Designing a minibinder against YtxJ

The target was the bacillithiol system protein YtxJ from Halobacillus, possibly a single domain of it.

Target sequence: MSIQLLKTKEEFAKVLNNEPIFFLLKHSLTCPISATAESEYEQYSQHSKIPCYELFVQDARELSNQVASDFEVRHQSPQAILFKDQQVAWHDSHGKLTKERLKHAAVEE

Starting binder, 74 residues: SIKMKIKRIAKAIVDDIREATNDVNIYLDLKEKGGKSPSDEESIVWLKISISLYMAAARMHAAMLEAAIDEYNQ

The site on the target consisted largely of loops, including Arg74 to Ser77 and His94 to Lys96, along with helical residues such as Ile33, Arg61 and Arg101. The binder met it with two helices. All structures and binding outcomes here were computed, and none was tested experimentally. Each mutant was compared with the parent, meaning the best design up to that point.

Applied to the parent, N25D+W46H was predicted to disfavor binding. Binder position 25 only grazed target Arg74 before and after. Binder Trp46 had lain against target Ile33, His94 and Gly95, whereas histidine touched Gly95 and Lys96. Losing the large ring's hydrophobic contact probably outweighed new hydrogen bonds elsewhere, though neither swap was tried alone.

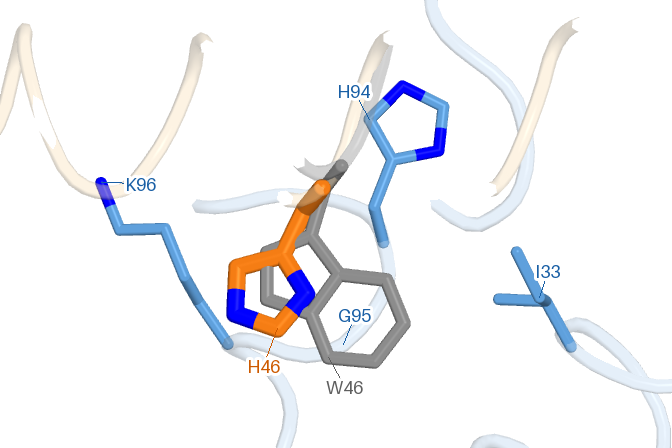
W46H with target Ile33, His94, Gly95 and Lys96, showing the old side chain in gray, the new one in orange and target residues in blue. In every panel, a dashed line is a polar contact in that particular model; the text counts only contacts that most of the models share.

For the S39D mutant, predicted affinity held steady. In the binder's second helix, hydrogen bonds to target Lys96 gave way to a salt bridge, but the new carboxylate also sat near target Asp92. Attraction and repulsion may have cancelled, and the parent was kept.

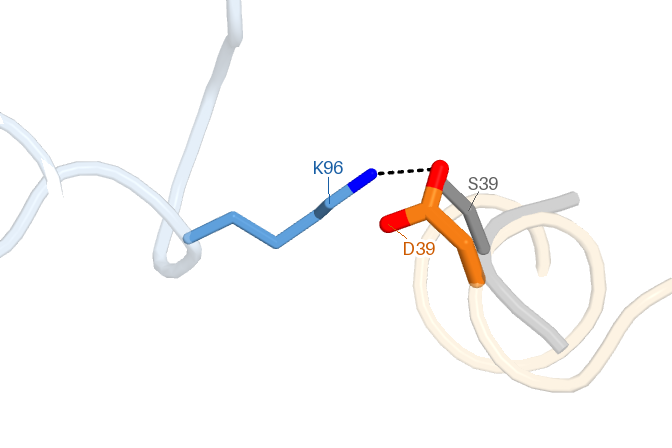
S39D with target Lys96.

Carrying E19P+S50N, the binder was probably far weaker than the parent, and modelling found no reliable pose. Binder Glu19 had formed a salt bridge with target Arg61 and a hydrogen bond with His75. Proline can supply neither and tends to disrupt helices. Binder Ser50 had touched the target only lightly, and asparagine's share of the loss was unclear.

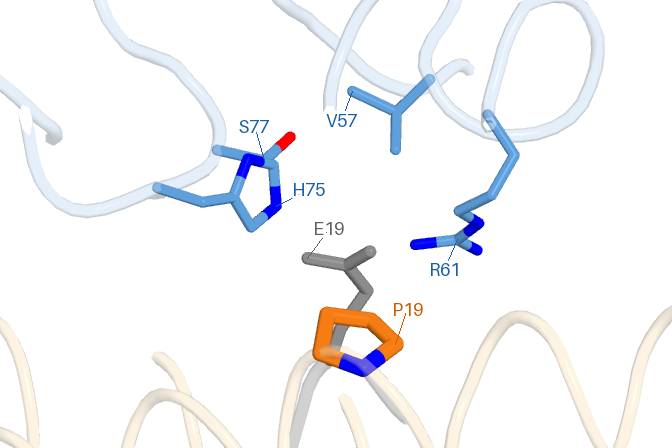
E19P overlaid on the parent's pose, with target Val57, Arg61, His75 and Ser77.

N22Y was predicted to be beneficial for binding, and this mutant became the parent. In the first helix, asparagine's hydrogen bond to the backbone of target His75 was replaced by a ring resting against that residue. Binder Asp23 and Ser50 also gained hydrogen bonds to target His94, so the benefit may have come partly from better seating overall.

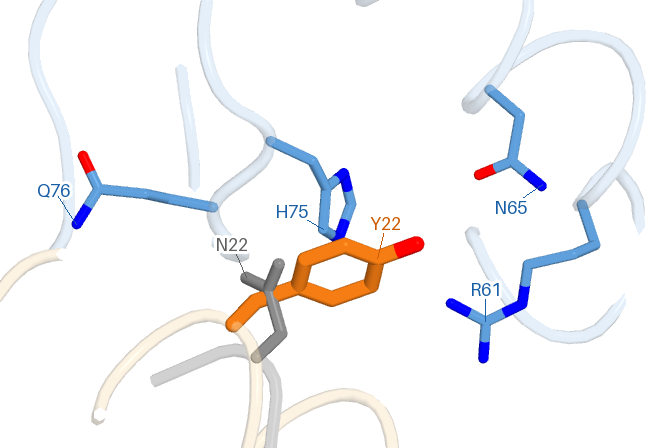
N22Y with target Arg61, Asn65, His75 and Gln76.

Carrying D23E+K36P+S39D+A62T, the binder was expected to bind better than the parent, and all four swaps were carried forward. The longer binder Glu23 kept the hydrogen bond to target His94, reached the Ser77 backbone and lay against Gln76. Binder Tyr22 gained a hydrogen bond to target Asn65. Binder positions 36 and 62 had no lasting target contact, and Asp39 behaved as it had when neutral alone. The extra reach at 23 was thus a plausible cause, though never isolated.

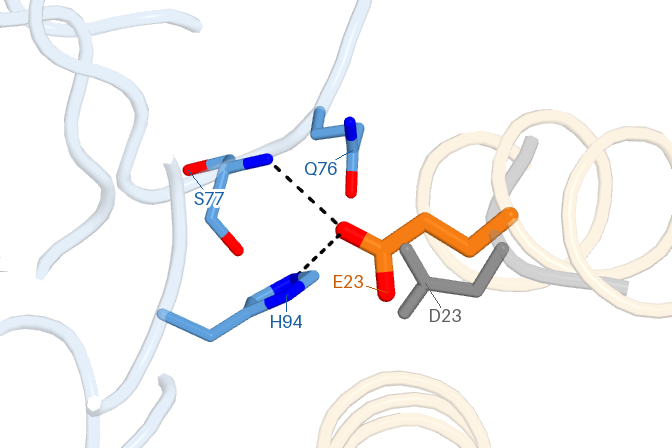
D23E with target Gln76, Ser77 and His94.

With W46T+L47H, binding dropped sharply in the model, leaving no dependable pose. Binder Trp46 and Leu47 had together covered target His94, with the tryptophan extending to Ile33 and Gly95. Smaller or more polar side chains probably could not replace that nonpolar surface.

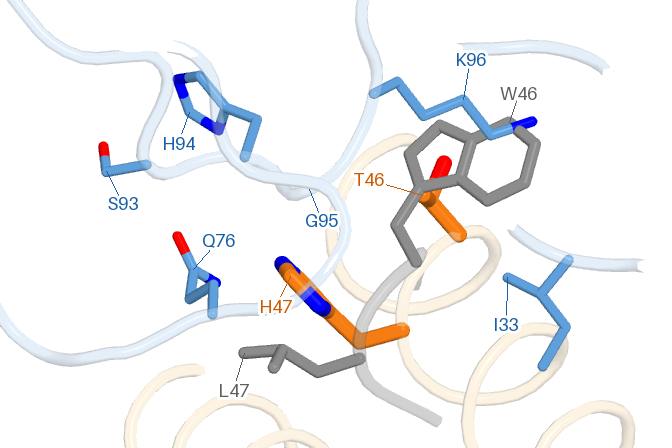
W46T+L47H with target Ile33, Gln76, Ser93, His94, Gly95 and Lys96.

Applied to the parent, D40E was computed to be binding-neutral and was not kept. Neither acid at this second-helix position made lasting contact with the target, so the added length presumably had nothing to reach.

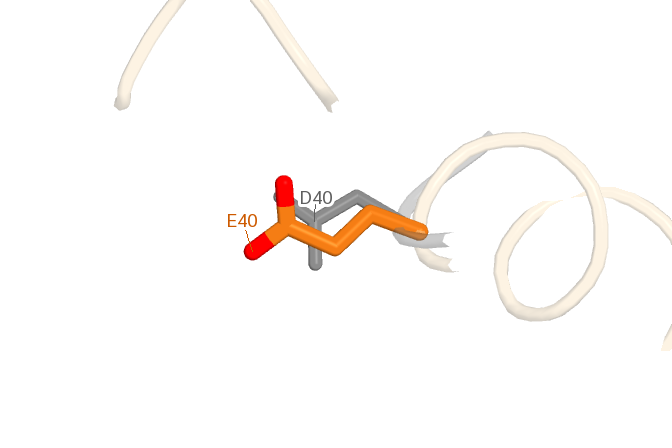
D40E, with no target residue close enough to draw.

For the E42F+L47Q mutant, predicted affinity declined steeply. Binder Phe42 still leaned on target Lys96 but could not reproduce glutamate's salt bridge to Arg101. Binder Gln47 merely brushed target Gln76 and His94, where leucine had sat firmly on the histidine. The bridge from binder Asp39 to target Lys96 also vanished, suggesting that this whole end of the interface had loosened.

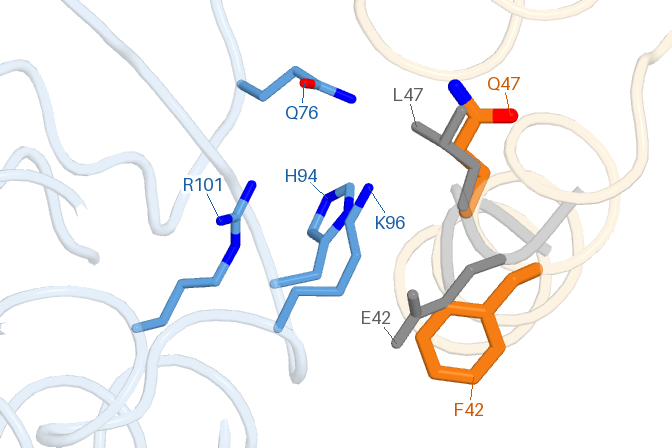
E42F+L47Q with target Gln76, His94, Lys96 and Arg101.

Carrying I26E+Y54L, the binder was probably much weaker than the parent. Binder Glu26 retained isoleucine's contacts with target Arg74 and Gln76 and added a salt bridge to Arg74. Binder Leu54, however, lost tyrosine's packing against target Cys31 and its hydrogen bonds to the Ser77 side chain and backbone. Several hydrogen bonds elsewhere went too. Position 54 looked the likelier source of the loss.

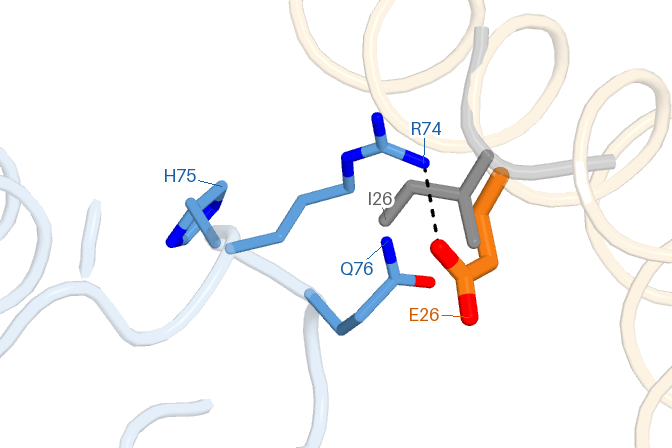
I26E with target Arg74, His75 and Gln76.

S50P was predicted to be highly detrimental, with no convincing pose. Binder Ser50 had nestled against target His94 and formed a hydrogen bond to it. Proline removed the hydroxyl and probably distorted the second helix between binder Trp46 and Tyr54.

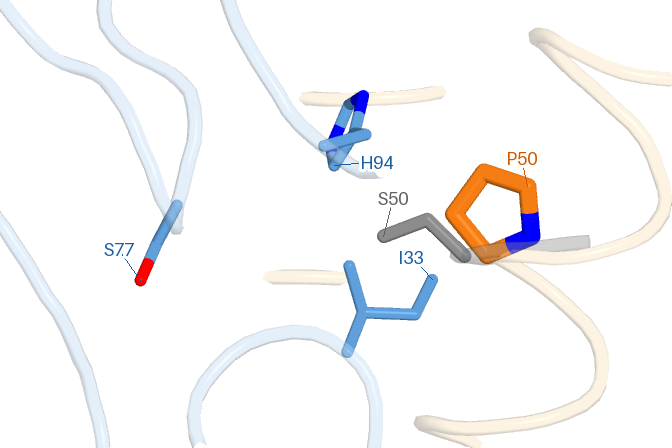
S50P overlaid on the parent's pose, with target Ile33, Ser77 and His94.

Carrying E19W+L47I+S50V+L53M, the binder was expected to bind far worse than the parent and could not be placed reliably. The swaps removed the charge facing target Arg61 and the hydroxyl facing His94. They also reshaped the two binder leucines that had lain on target His94, Pro32 and Ile33. Lost polar pairing may have mattered, but no single swap could be blamed.

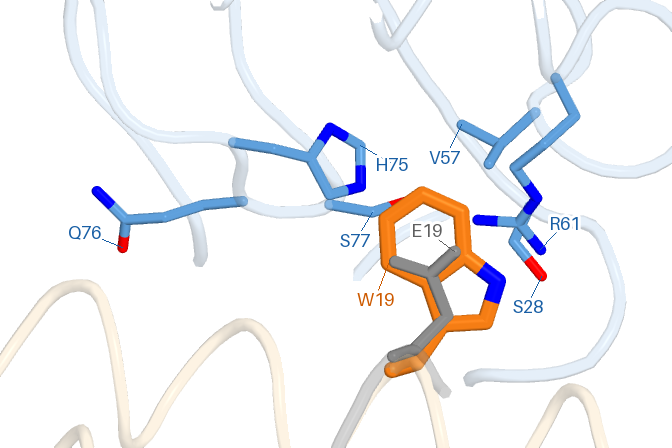
E19W overlaid on the parent's pose, with target Ser28, Val57, Arg61, His75, Gln76 and Ser77.

With Y22N+E23D+D29E+L53N, modelled binding dropped heavily. Binder Asn22 returned to the backbone of target His75, while the shorter Asp23 lost target Gln76 and Ser77 and hardly reached His94. Binder Glu29 preserved the salt bridge to target Arg74. Binder Asn53 touched target Pro32 but no longer Ile33, and Ser50 came off target His94. Undoing earlier gains while making a hydrophobic contact polar could explain the decline.

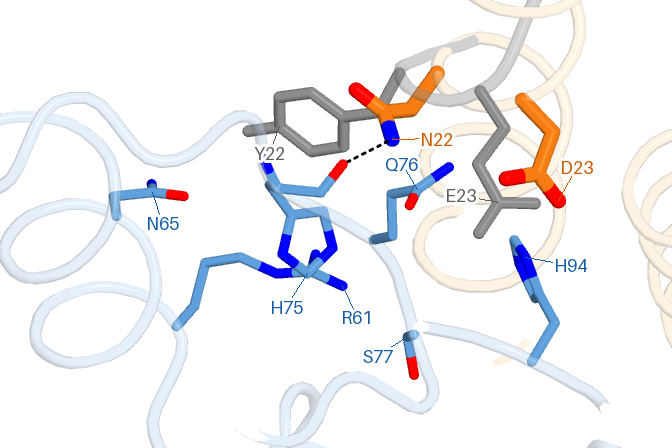
Y22N+E23D with target Arg61, Asn65, His75, Gln76, Ser77 and His94.

Applied to the parent, Y54E was predicted to disfavor binding strongly and gave no trustworthy pose. Glutamate can accept hydrogen bonds, but it offered no ring to rest on target Cys31 and no hydroxyl for Ser77. A charge may also have been costly there.

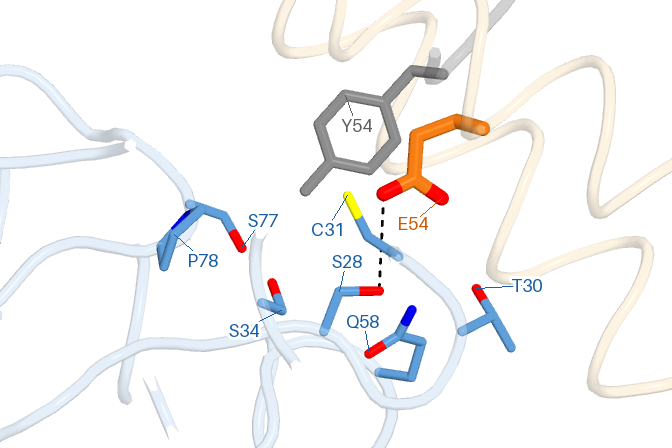
Y54E with target Ser28, Thr30, Cys31, Ser34, Gln58, Ser77 and Pro78.

For the Y54H mutant, predicted affinity declined greatly, again without a settled pose. Histidine is both aromatic and polar, but it was probably too short to lie on target Cys31 and reach Ser77 as tyrosine had.

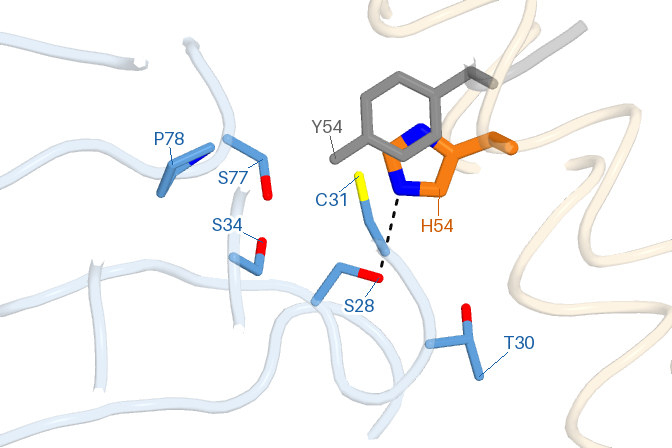
Y54H with target Ser28, Thr30, Cys31, Ser34, Ser77 and Pro78.

Carrying E19H+D39G+E42R+Y54F, the binder was probably far weaker than the parent, and its pose was unresolved. The swaps removed the acids paired with target Arg61, Lys96 and Arg101, and put a positive charge beside the latter two. Binder Phe54 lacked the hydroxyl for target Ser77, but amid so many changes its own cost was unknown.

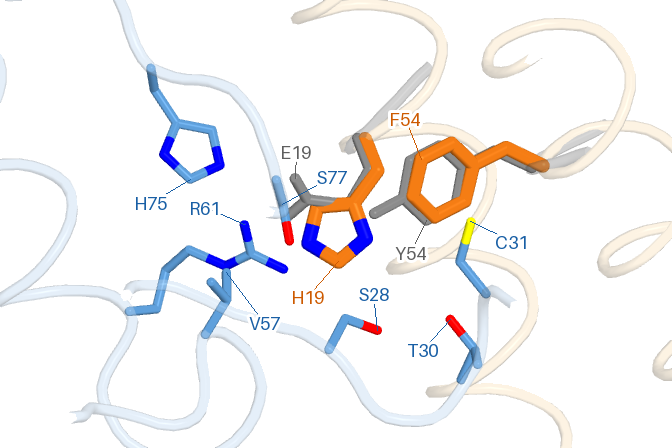
Y54F and E19H overlaid on the parent's pose, with target Ser28, Thr30, Cys31, Val57, Arg61, His75 and Ser77.

R18I+Y22S was predicted to be beneficial, and this mutant became the parent. Binder Ile18 kept arginine's packing against target Arg61 without the like charge. Binder Ser22 gave up tyrosine's contacts with target Asn65 and the His75 residue for a hydrogen bond to the His75 backbone. Binder Glu19 and Tyr54 gained hydrogen bonds to target Ser77 and Ser28, respectively. Relief of repulsion may have helped, though the two swaps were not separated.

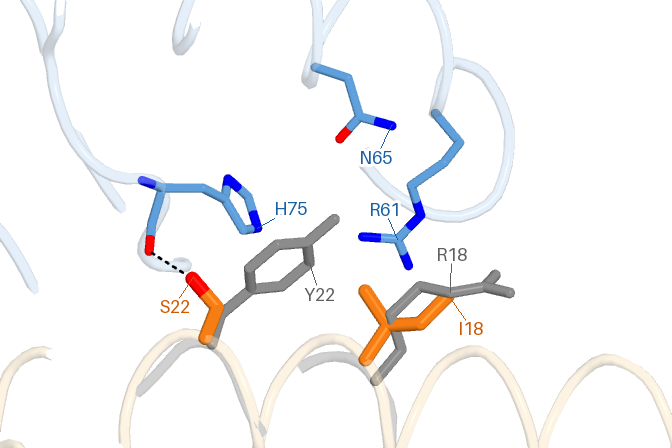
R18I+Y22S with target Arg61, Asn65 and His75.

Carrying E23R+E42D, the binder was expected to bind much worse than the parent, and no credible pose emerged. Binder Glu23 had linked target Gln76, Ser77 and His94, and arginine brought more bulk and the opposite charge. Binder Asp42 stayed acidic but may have been too short for target Arg101.

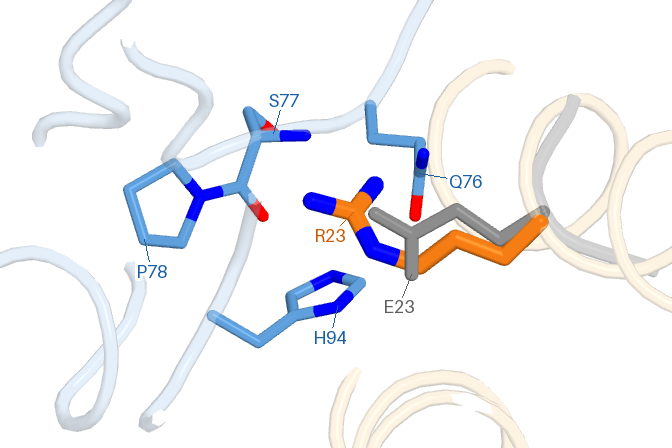
E23R overlaid on the parent's pose, with target Gln76, Ser77, Pro78 and His94.

The best design overall was the R18I+Y22S mutant, which differed from the start by R18I+N22S+D23E+K36P+S39D+A62T. It had a confidently modelled interface and was predicted to bind far better than the starting binder.

Final sequence: SIKMKIKRIAKAIVDDIIEATSEVNIYLDLKEKGGPSPDDEESIVWLKISISLYMAAARMHTAMLEAAIDEYNQ

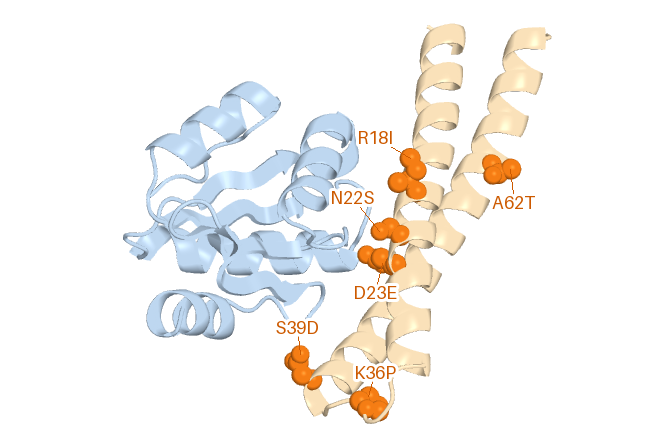
The whole final complex, with the target in pale blue, the binder in pale orange and side chains that differ from the start as orange spheres.

The predictions favored a binder that met this target's basic residues with acids: Asp15 and Glu19 for target Arg61, Asp29 for Arg74, and Glu42 for Arg101. The best designs also had the long acid Glu23 reaching target Ser77 and His94, and the uncharged Ile18 beside target Arg61. Binder position 22 accommodated tyrosine or serine, depending on context, while the swaps at 39 and 40 made little difference alone.

On the second helix, the predictions favored nonpolar Trp46, Leu47 and Leu53 over target Ile33 and His94, with the small Ser50 hydrogen-bonded to that histidine. Binder Tyr54 supplied both a ring for target Cys31 and a hydroxyl for Ser28 and Ser77. The clearest things to avoid were replacing that tyrosine and putting proline in the contact helices. Mutants that removed the paired acids or made the nonpolar patch smaller or more polar also fared poorly, although that evidence came from combined swaps.